# Designing a minibinder against a Pseudomonadota response regulator

## The site and the starting design

The target was a response regulator from Pseudomonadota, possibly one domain of it. Response regulators are signalling proteins, typically switched by phosphorylation of an aspartate. The site poses a mixed chemical problem. Part of it is greasy, with L20, L49, L84 and L86 near the ring of Y25. Beside that lies a strongly acidic patch of E7, D8, D9 and D51, and a helix offers V11, L12, T15 and M16. A binder has to cover the grease without burying the acids unanswered.

Target sequence: MRLLLVEDDPVLSRTMAQGLENAGYRVELAHTVEEAQHWWAVQAFDAVLLDLNLPHAAHARSGLGSGLTALRSARARGDRTPVLVL

The starting design was a 93-residue helical minibinder.

Starting design: SERMFRIIIRIYRLLKRMKRLLRANGAMEFLEAAVPIVATFRSRRDFERRERDLIRRMSRVVSPEVLREAKEIFEELLEALEANKEAADDDDD

Predicted structure:
């Protein structure tokens, strides 16, 4: 089972990826919205673990967190991968 | 298993609460000490010993209210880590 984990903090993301890997999941990390959009577009995931409260959400002058931008973009392409908001 | 996944997500959300608490109080230096307590969980006694050491270090720079909140988060983390260990043991059978 392959997961995309969107988390900007490198210590938290590595720790969580290791825990999920120890439980038998394959984890791809994205530390930014751009990385998340890239991996989401080029790989099939069974689920996306999405953190909406990213520090770079300061660029969300649209009133949306940067994680919602990645989700909306994927949905606009017809991607129906399950998303768990963290 | 799905139970293990849910517990891991709970642990992650608790760590995010700790990060927010530390950031809001200028104490982010302690996140690097807090995460390994969770990542290398072995036993309740070891966790509590390492938590006490970290809380003592934090007490020099943060208010008693922040310490109380950190202790609450660590209590929930300990419960989740024990549940995760029990779930892992069940799956190995």

Its first helix did most of the work. F5 sat among the target's L20, Y25, L49 and L84, while I8 and I9 covered L20, L84 and L86. Y12 hydrogen-bonded to E7, and the side chain of R13 reached the backbone of V85. K16 and K19 answered the acids with salt bridges. The second helix added V35 and A39, against V11 and T15.

Nothing here was tested at the bench: the structures are computed, and each effect was called from how a structure prediction model scored the interface. Every round was made on the running best and compared with it.

## Round 1: F5L + Y12F + R13F

This round combined three swaps in the binder's first helix, F5L, Y12F and R13F, and was predicted to be neutral. The starting design stayed the running best. L5 kept only Y25 of the four residues F5 had touched. F12 lost the hydrogen bond to E7 and lay against M16 and L20, and F13 traded the bond to V85's backbone for contact with L86. M4, I8 and I9 also lost contacts. Added greasy surface may have offset the lost polar bonds, but the three effects can't be separated.

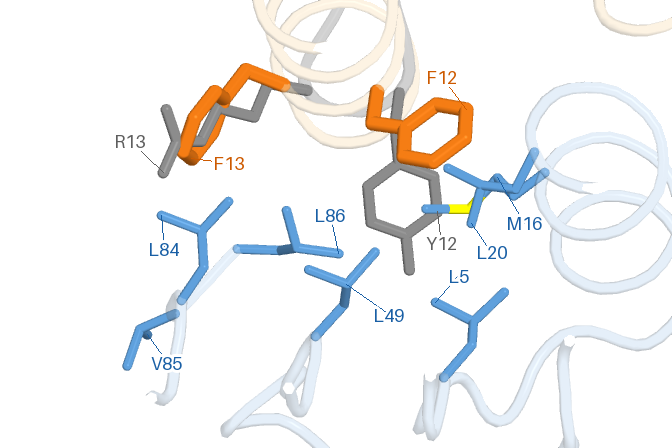
Close-up of Y12F and R13F near M16, L20, V85 and L86 of the target, with old side chains gray, new ones orange and target residues blue. Only one of the repeated predictions is pictured each time, with dashes for its possible hydrogen bonds; a bond that most other predictions lack is treated as absent in the text.

## Round 2: R13M

R13M, alone this time, was also predicted to be neutral, so the running best did not change. The arginine side chain had hydrogen-bonded to the backbone of V85; M13 could not, and rested on L86 instead. A plausible reading is that one greasy contact roughly paid for one polar bond.

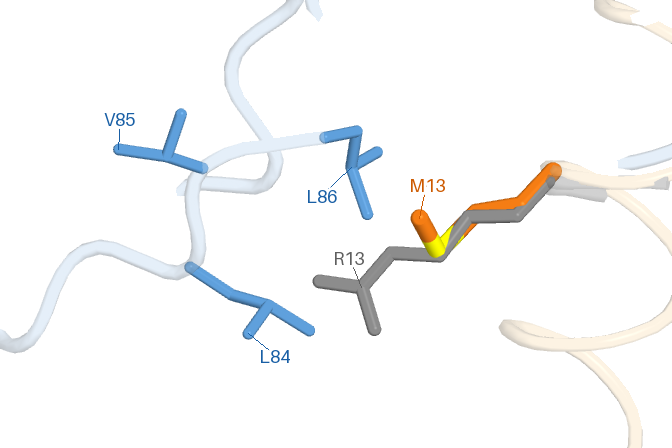
Close-up of R13M near L84, V85 and L86 of the target.

## Round 3: S1F + K19N

Here S1F, at the start of the binder chain, was joined to K19N, near the far end of the first helix. The pair was expected to be a weaker binder and was dropped. F1 made no more of Y25 than S1 had, only a glancing touch. K19 had formed salt bridges with E7, D8 and D9, whereas N19 kept a hydrogen bond to D9 and gained contact with L12. L15 lost its own hold on L12. The likeliest reason is the lost positive charge beside three acids, though S1F was not tested separately.

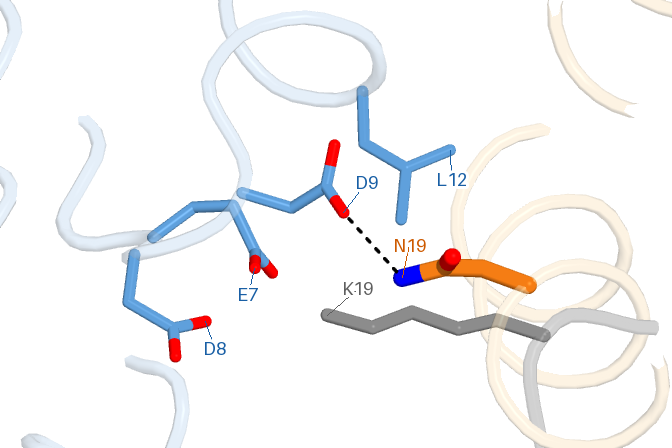
Close-up of K19N near E7, D8, D9 and L12 of the target.

## Round 4: P36H

P36H, in the second helix, was predicted to be beneficial and became the running best. Neither P36 nor H36 had a lasting contact with the target, so the contacts do not explain the gain.

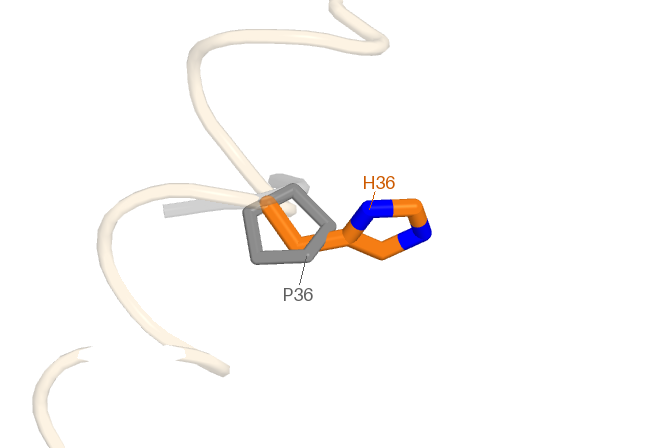
Close-up of P36H, with no target residue close enough to be drawn.

## Round 5: E48I

E48I swapped a charged residue for a greasy one in the third helix, and the model called it neutral. The running best was kept. Position 48 lay outside the interface before and after, which fits the lack of effect.

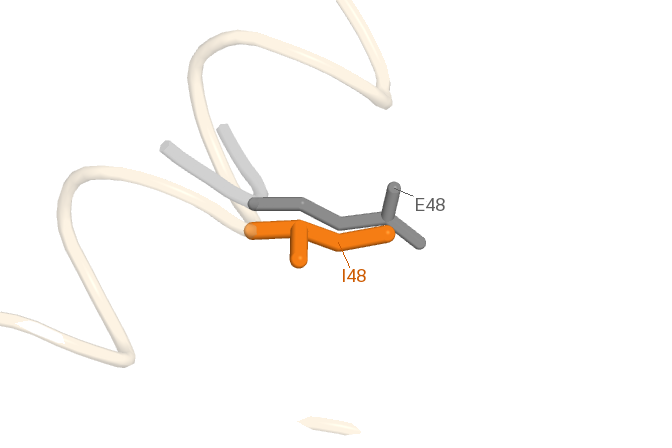
Close-up of E48I, with no target residue close enough to be drawn.

## Round 6: I8L + L31F + L81A

This round took in three helices: I8L in the first, L31F in the second and L81A in the fourth. The combination was more likely to bind, by the model, and was carried forward. L8 still covered L20 and now reached G19 as well. F31 made only slight contact with D9, as L31 had, and position 81 touched nothing on the target. Elsewhere, S1 gained a backbone-to-backbone hydrogen bond with A23, while I9 let go of L49, Y12 of L5, and K19 of its salt bridge with D8. The changed shape of L8 may have helped the fit near G19, but no swap can be credited alone.

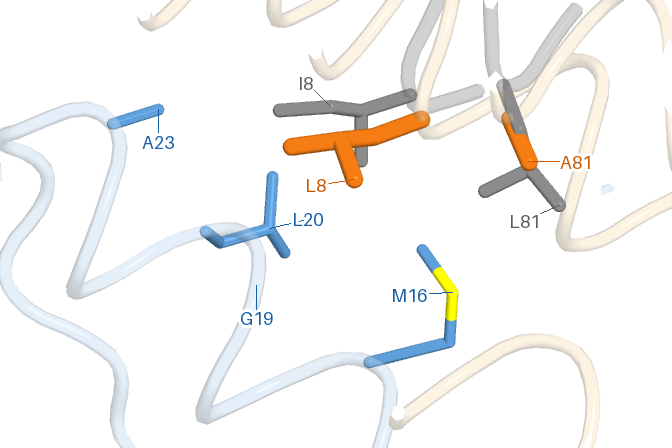
Close-up of I8L and L81A, with M16, G19, L20 and A23 of the target.

## Round 7: S1V + F31L

S1V was paired with F31L, which put back the leucine of the starting design. Together they were computed to be strongly unfavorable, and the running best stood. S1 had used its backbone to hydrogen-bond with both A23 and Y25, and V1 had neither bond. L31 stayed at the margin of D9, and K16 lost contact with L12. The lost bonds at the chain start are the clearest change. Since they come from the backbone, the swap probably acted by shifting that end, and F31L may have contributed.

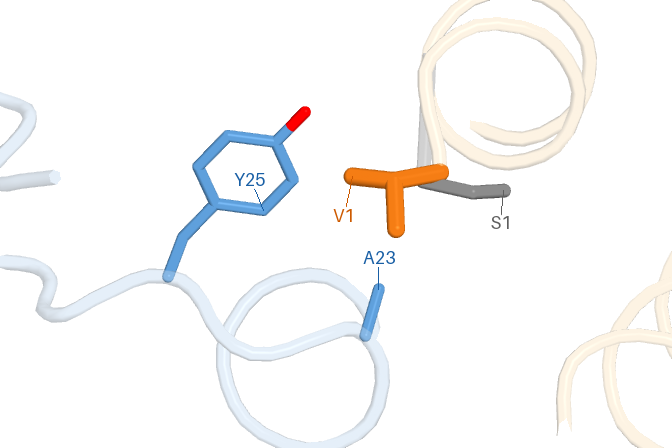
Close-up of S1V near A23 and Y25 of the target.

## Round 8: Y12F + R13M

Y12F and R13M, neighbors on the first helix, were together predicted to be deleterious. They were not kept. F12 held on to E7, L12, M16 and L86 and added L5, but without the hydroxyl it lost its hydrogen bond to E7. M13 again gave up V85's backbone for L86. S1 lost its bond with A23, although K19 regained a salt bridge with D8. Losing two polar bonds at once is a reasonable explanation, but the contacts don't say why similar losses came out neutral in round 1.

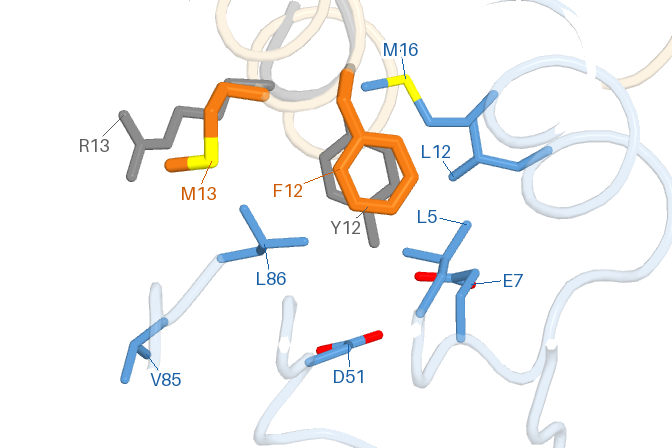
Close-up of Y12F and R13M near L5, E7, M16, V85 and L86 of the target.

## Round 9: R68A

R68A, in the fourth helix, was predicted to be neutral, leaving the running best in place. Position 68 was clear of the target with either residue. L8 picked up contact with M16, with no visible benefit to the prediction.

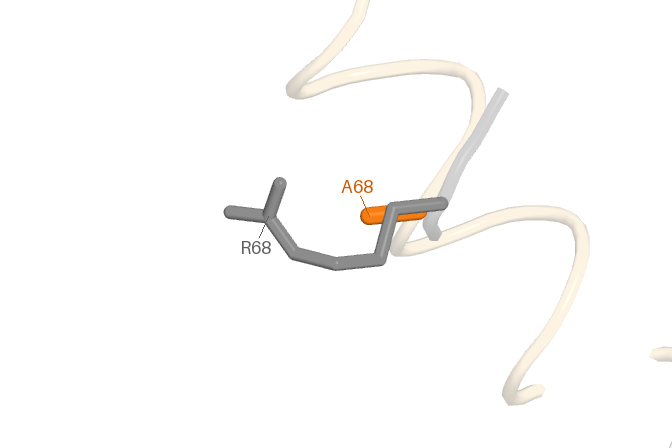
Close-up of R68A, with no target residue close enough to be drawn.

## Round 10: F5L + R13A

With F5L and R13A together, the design was less likely to bind, by the model, and was set aside. L5 kept Y25 but lost L20, L49 and L84. A13 was too short to replace the arginine's bond to V85's backbone and touched nothing. Y12 gained L5 of the target, and K16 lost L12. Both swaps removed bulk and contact, which probably explains the drop, though not how it divides between them.

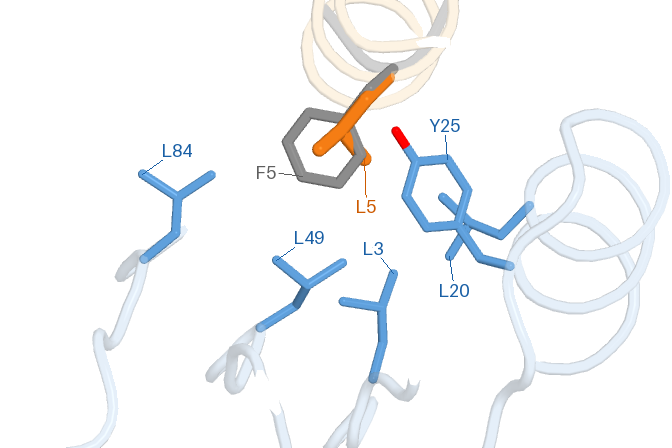
Close-up of F5L near L20, Y25, L49 and L84 of the target.

## Round 11: F5L + K19R

F5L returned, now beside K19R, and the pair was expected to be a much weaker binder. The running best was unchanged. L5 again kept only Y25. R19 preserved both the salt bridge and the contact with D9, so charge was not lost there. K16, however, lost its salt bridge with E7 and its contact with L12, and S1 lost its bond with A23, while Y12 gained a hydrogen bond to D51. The smaller, ringless side chain at position 5 is a likely part of the cause; the larger head group at 19 may be another.

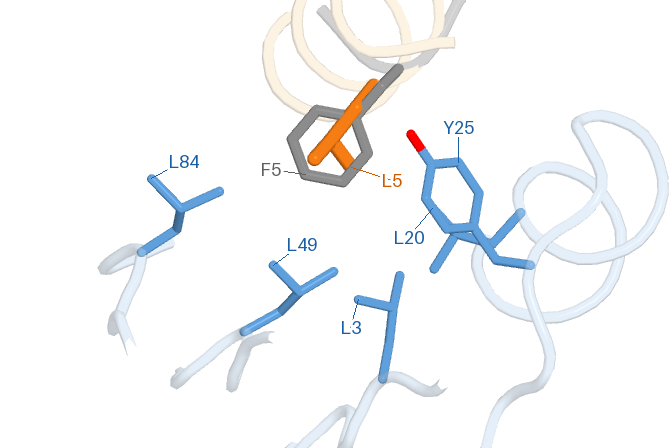
Close-up of F5L with L3, L20, Y25, L49 and L84 of the target, in the K19R background.

## Round 12: F5D + L8M

F5D placed a negative charge where the phenylalanine had been, and L8M came with it. The two were computed to be highly unfavorable and went no further. D5 hydrogen-bonded to Y25 but lost L20, L49 and L84. M8 matched L8, touching G19 and L20. M4 and S1 both lost A23, and K19 lost its salt bridge with D9. A charged side chain suits a greasy pocket poorly, which probably accounts for much of the fall, though L8M was not isolated.

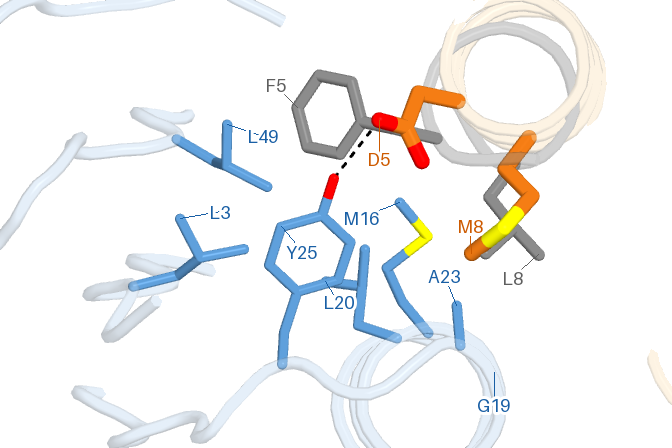
Close-up of F5D and L8M near G19, L20, Y25 and L49 of the target.

## Round 13: R13Q + K16M

R13Q and K16M together removed two positive charges from the first helix. The model predicted them to be markedly deleterious, so the previous design remained the running best. Q13 only grazed L86 and did not reach V85's backbone. K16 had bridged E7 and D51 and lain against L12; M16 had just slight contacts. S1 lost A23, and I9 exchanged L86 for L49. Leaving E7 and D51 without K16's charge is the likely main cost, although R13Q may share it.

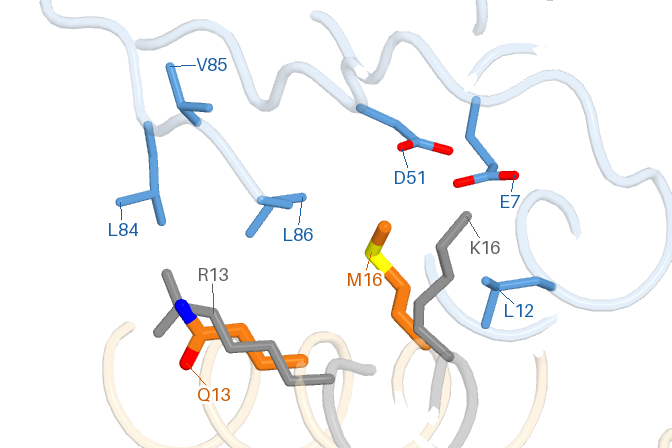
Close-up of R13Q and K16M near E7, L12, D51, V85 and L86 of the target.

## Round 14: R6V + F31Y

R6V, in the first helix, was combined with F31Y in the second. The pair was predicted to be beneficial and became the new running best. Position 6 had no firm contact with the target before or after. F31 had only skimmed D9, whereas Y31 lay against it and formed a hydrogen bond. K19 lost some contact with D9 but kept its salt bridge. The added hydroxyl facing an acid is the likeliest source of the gain, with R6V's share unknown.

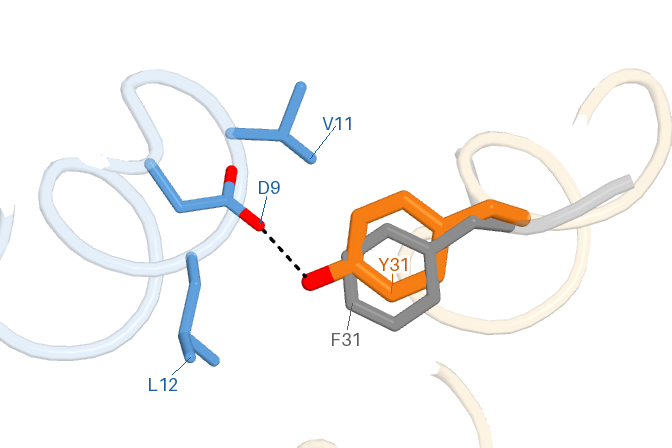
Close-up of F31Y near D9, V11 and L12 of the target.

## Round 15: S1Y + L15V + V35L

Three swaps, S1Y, L15V and V35L, were spread over the chain start and the first two helices. As a set they were far less likely to bind, by the model, and were not carried forward. Y1 covered A23 and Y25 and kept its backbone bond to Y25, but lost the one with A23. V15 still met L12. L35 kept V11 but exchanged T15 for L12, and E32 lost V11. The altered side-chain sizes may have disturbed a close fit, but the round cannot show which mattered.

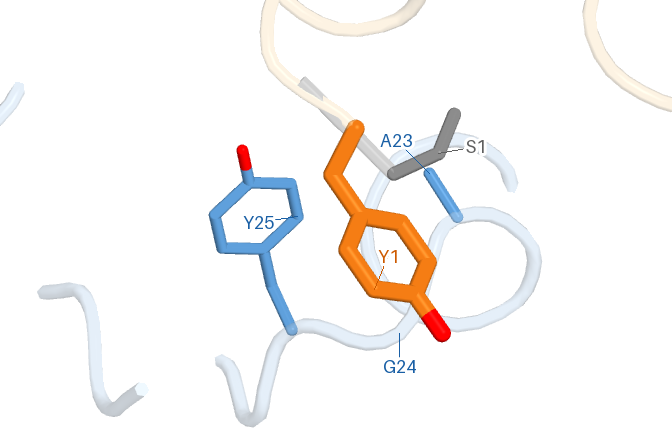
Close-up of S1Y near A23, G24 and Y25 of the target.

## Round 16: F5Y + K19G + V35I

F5Y, K19G and V35I were expected to make a much weaker binder, and the running best held. Y5 kept every contact of F5, and I35 kept V11 and T15 while adding L12. At position 19, glycine had no side chain to offer D9, and Y31 lost its hydrogen bond and contact with that same acid. Losing the lysine's charge beside D9 is the most plausible reason, although a hydroxyl in the greasy pocket could also have cost something.

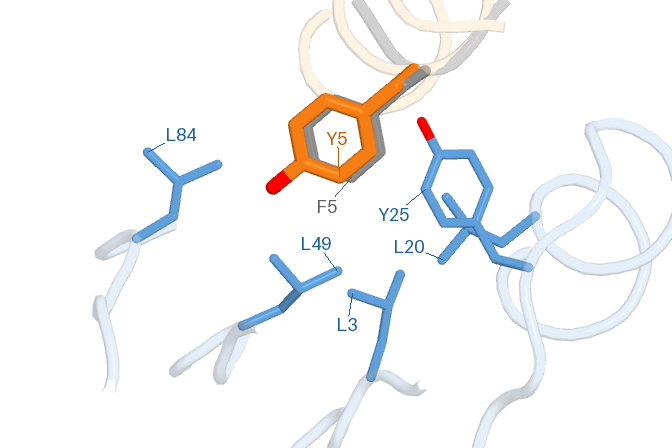
Close-up of F5Y near L20, Y25, L49 and L84 of the target.

## Round 17: F5L + I9W + Y12W

F5L was joined by two tryptophans, I9W and Y12W, and the trio was predicted to be deleterious. It was dropped. L5 lost L20 but this time kept L49 and L84. W9 lost L86, yet its side chain hydrogen-bonded to V85's backbone. W12 kept its bond to E7 and spread over L5, L12, M16, L49, L50, D51 and L86. Meanwhile R13 lost its bond to V85's backbone, and S1 lost A23. The bulk of two tryptophans may have displaced these neighbors, so more contact did not mean a better prediction.

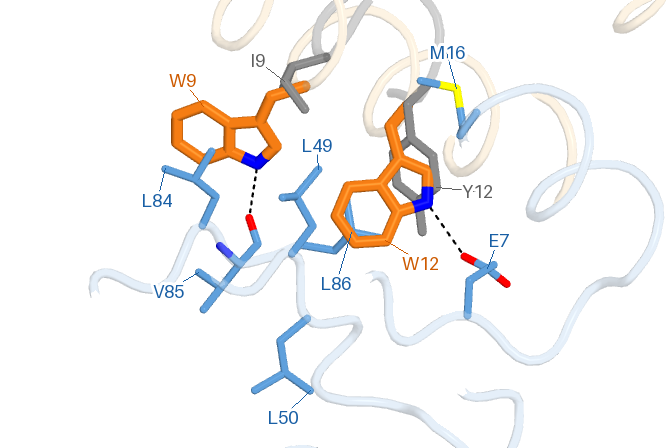
Close-up of I9W and Y12W near E7, M16, L49, V85 and L86 of the target.

## Round 18: S43D + D53A

S43D, in a loop, and D53A, in the third helix, were together predicted to be neutral. The running best stayed as it was. One swap added a negative charge and the other removed one, both away from the target, so little direct effect would be expected.

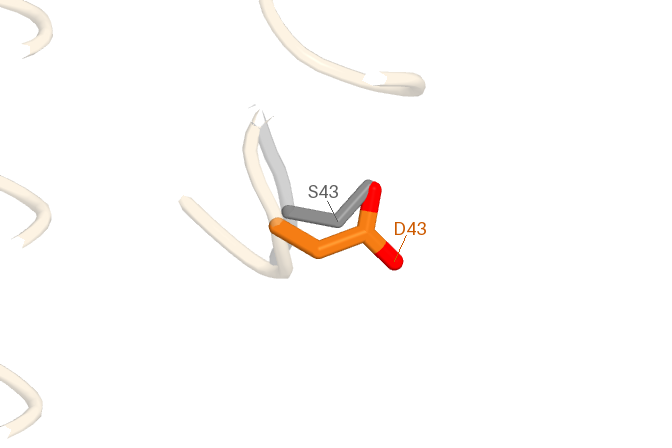
Close-up of S43D, with no target residue close enough to be drawn.

## Round 19: S43D + K71E + L77A

S43D was tried again, now with K71E and L77A in the fourth helix, and the model saw no real change. The running best was retained. None of the three positions met the target. Y31 gained contact with V11, but that did not register as an improvement.

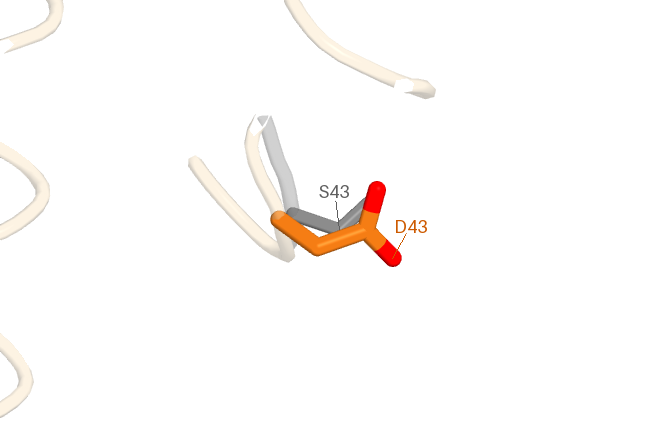
Close-up of S43D, with no target residue close enough to be drawn, in the K71E + L77A background.

## The overall best

The best design was the one from round 14, which carries R6V, I8L, L31Y, P36H and L81A relative to the start. It was predicted to be a far stronger binder than the starting design, with a confidently modelled interface.

Final design: SERMFVILIRIYRLLKRMKRLLRANGAMEFYEAAVHIVATFRSRRDFERRERDLIRRMSRVVSPEVLREAKEIFEELLEAAEANKEAADDDDD

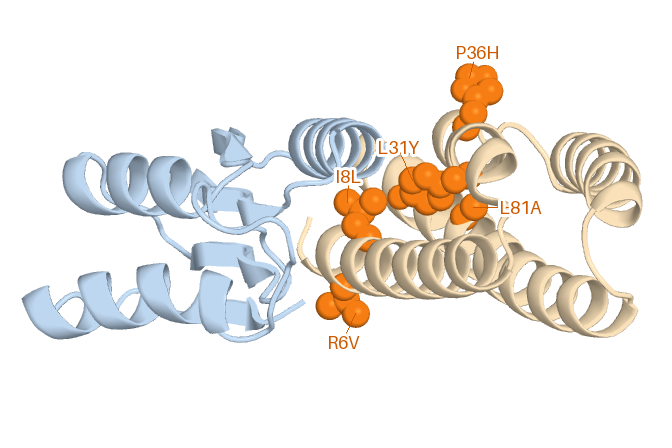
The whole final complex, with the target pale blue, the binder pale orange and the side chains that differ from the start shown as orange spheres.

## What this target wants from a binder

The predictions favor a first helix that is greasy at one end and positively charged toward the other. Position 5 faces L20, Y25, L49 and L84, and F is the safest choice there. L was neutral in one combination and worse in three, while D and Y appeared only in rounds that fell sharply. Next to it, L8 covers G19 and L20 and I9 covers L84 and L86; tryptophan at 9 was tried only in a losing trio.

Y12 suits its mixed surroundings, pairing a ring for L12, M16 and L86 with a hydrogen bond to E7. R13 is less clear-cut: M alone was neutral, but losing its bond to V85's backbone coincided with weaker predictions in several later combinations. K16 and K19 answer the acids. Every round that changed either one fell, including the one with K19R, though always in company.

On the second helix, Y31 favors D9 with a hydrogen bond, and V35 fits V11 and T15; its larger replacements appeared only in losing sets. H36 helped for reasons the contacts don't show. At the chain start, every round that lost the backbone bond between S1 and A23 was predicted worse, which may be a symptom of a shifted pose rather than its cause.

What to avoid, by these predictions, is a negative charge in the greasy pocket, loss of lysine beside the acids, and extra bulk added for contact alone. Swaps at positions 43, 48, 53, 68, 71 and 77, away from the target, made little difference in the combinations tried.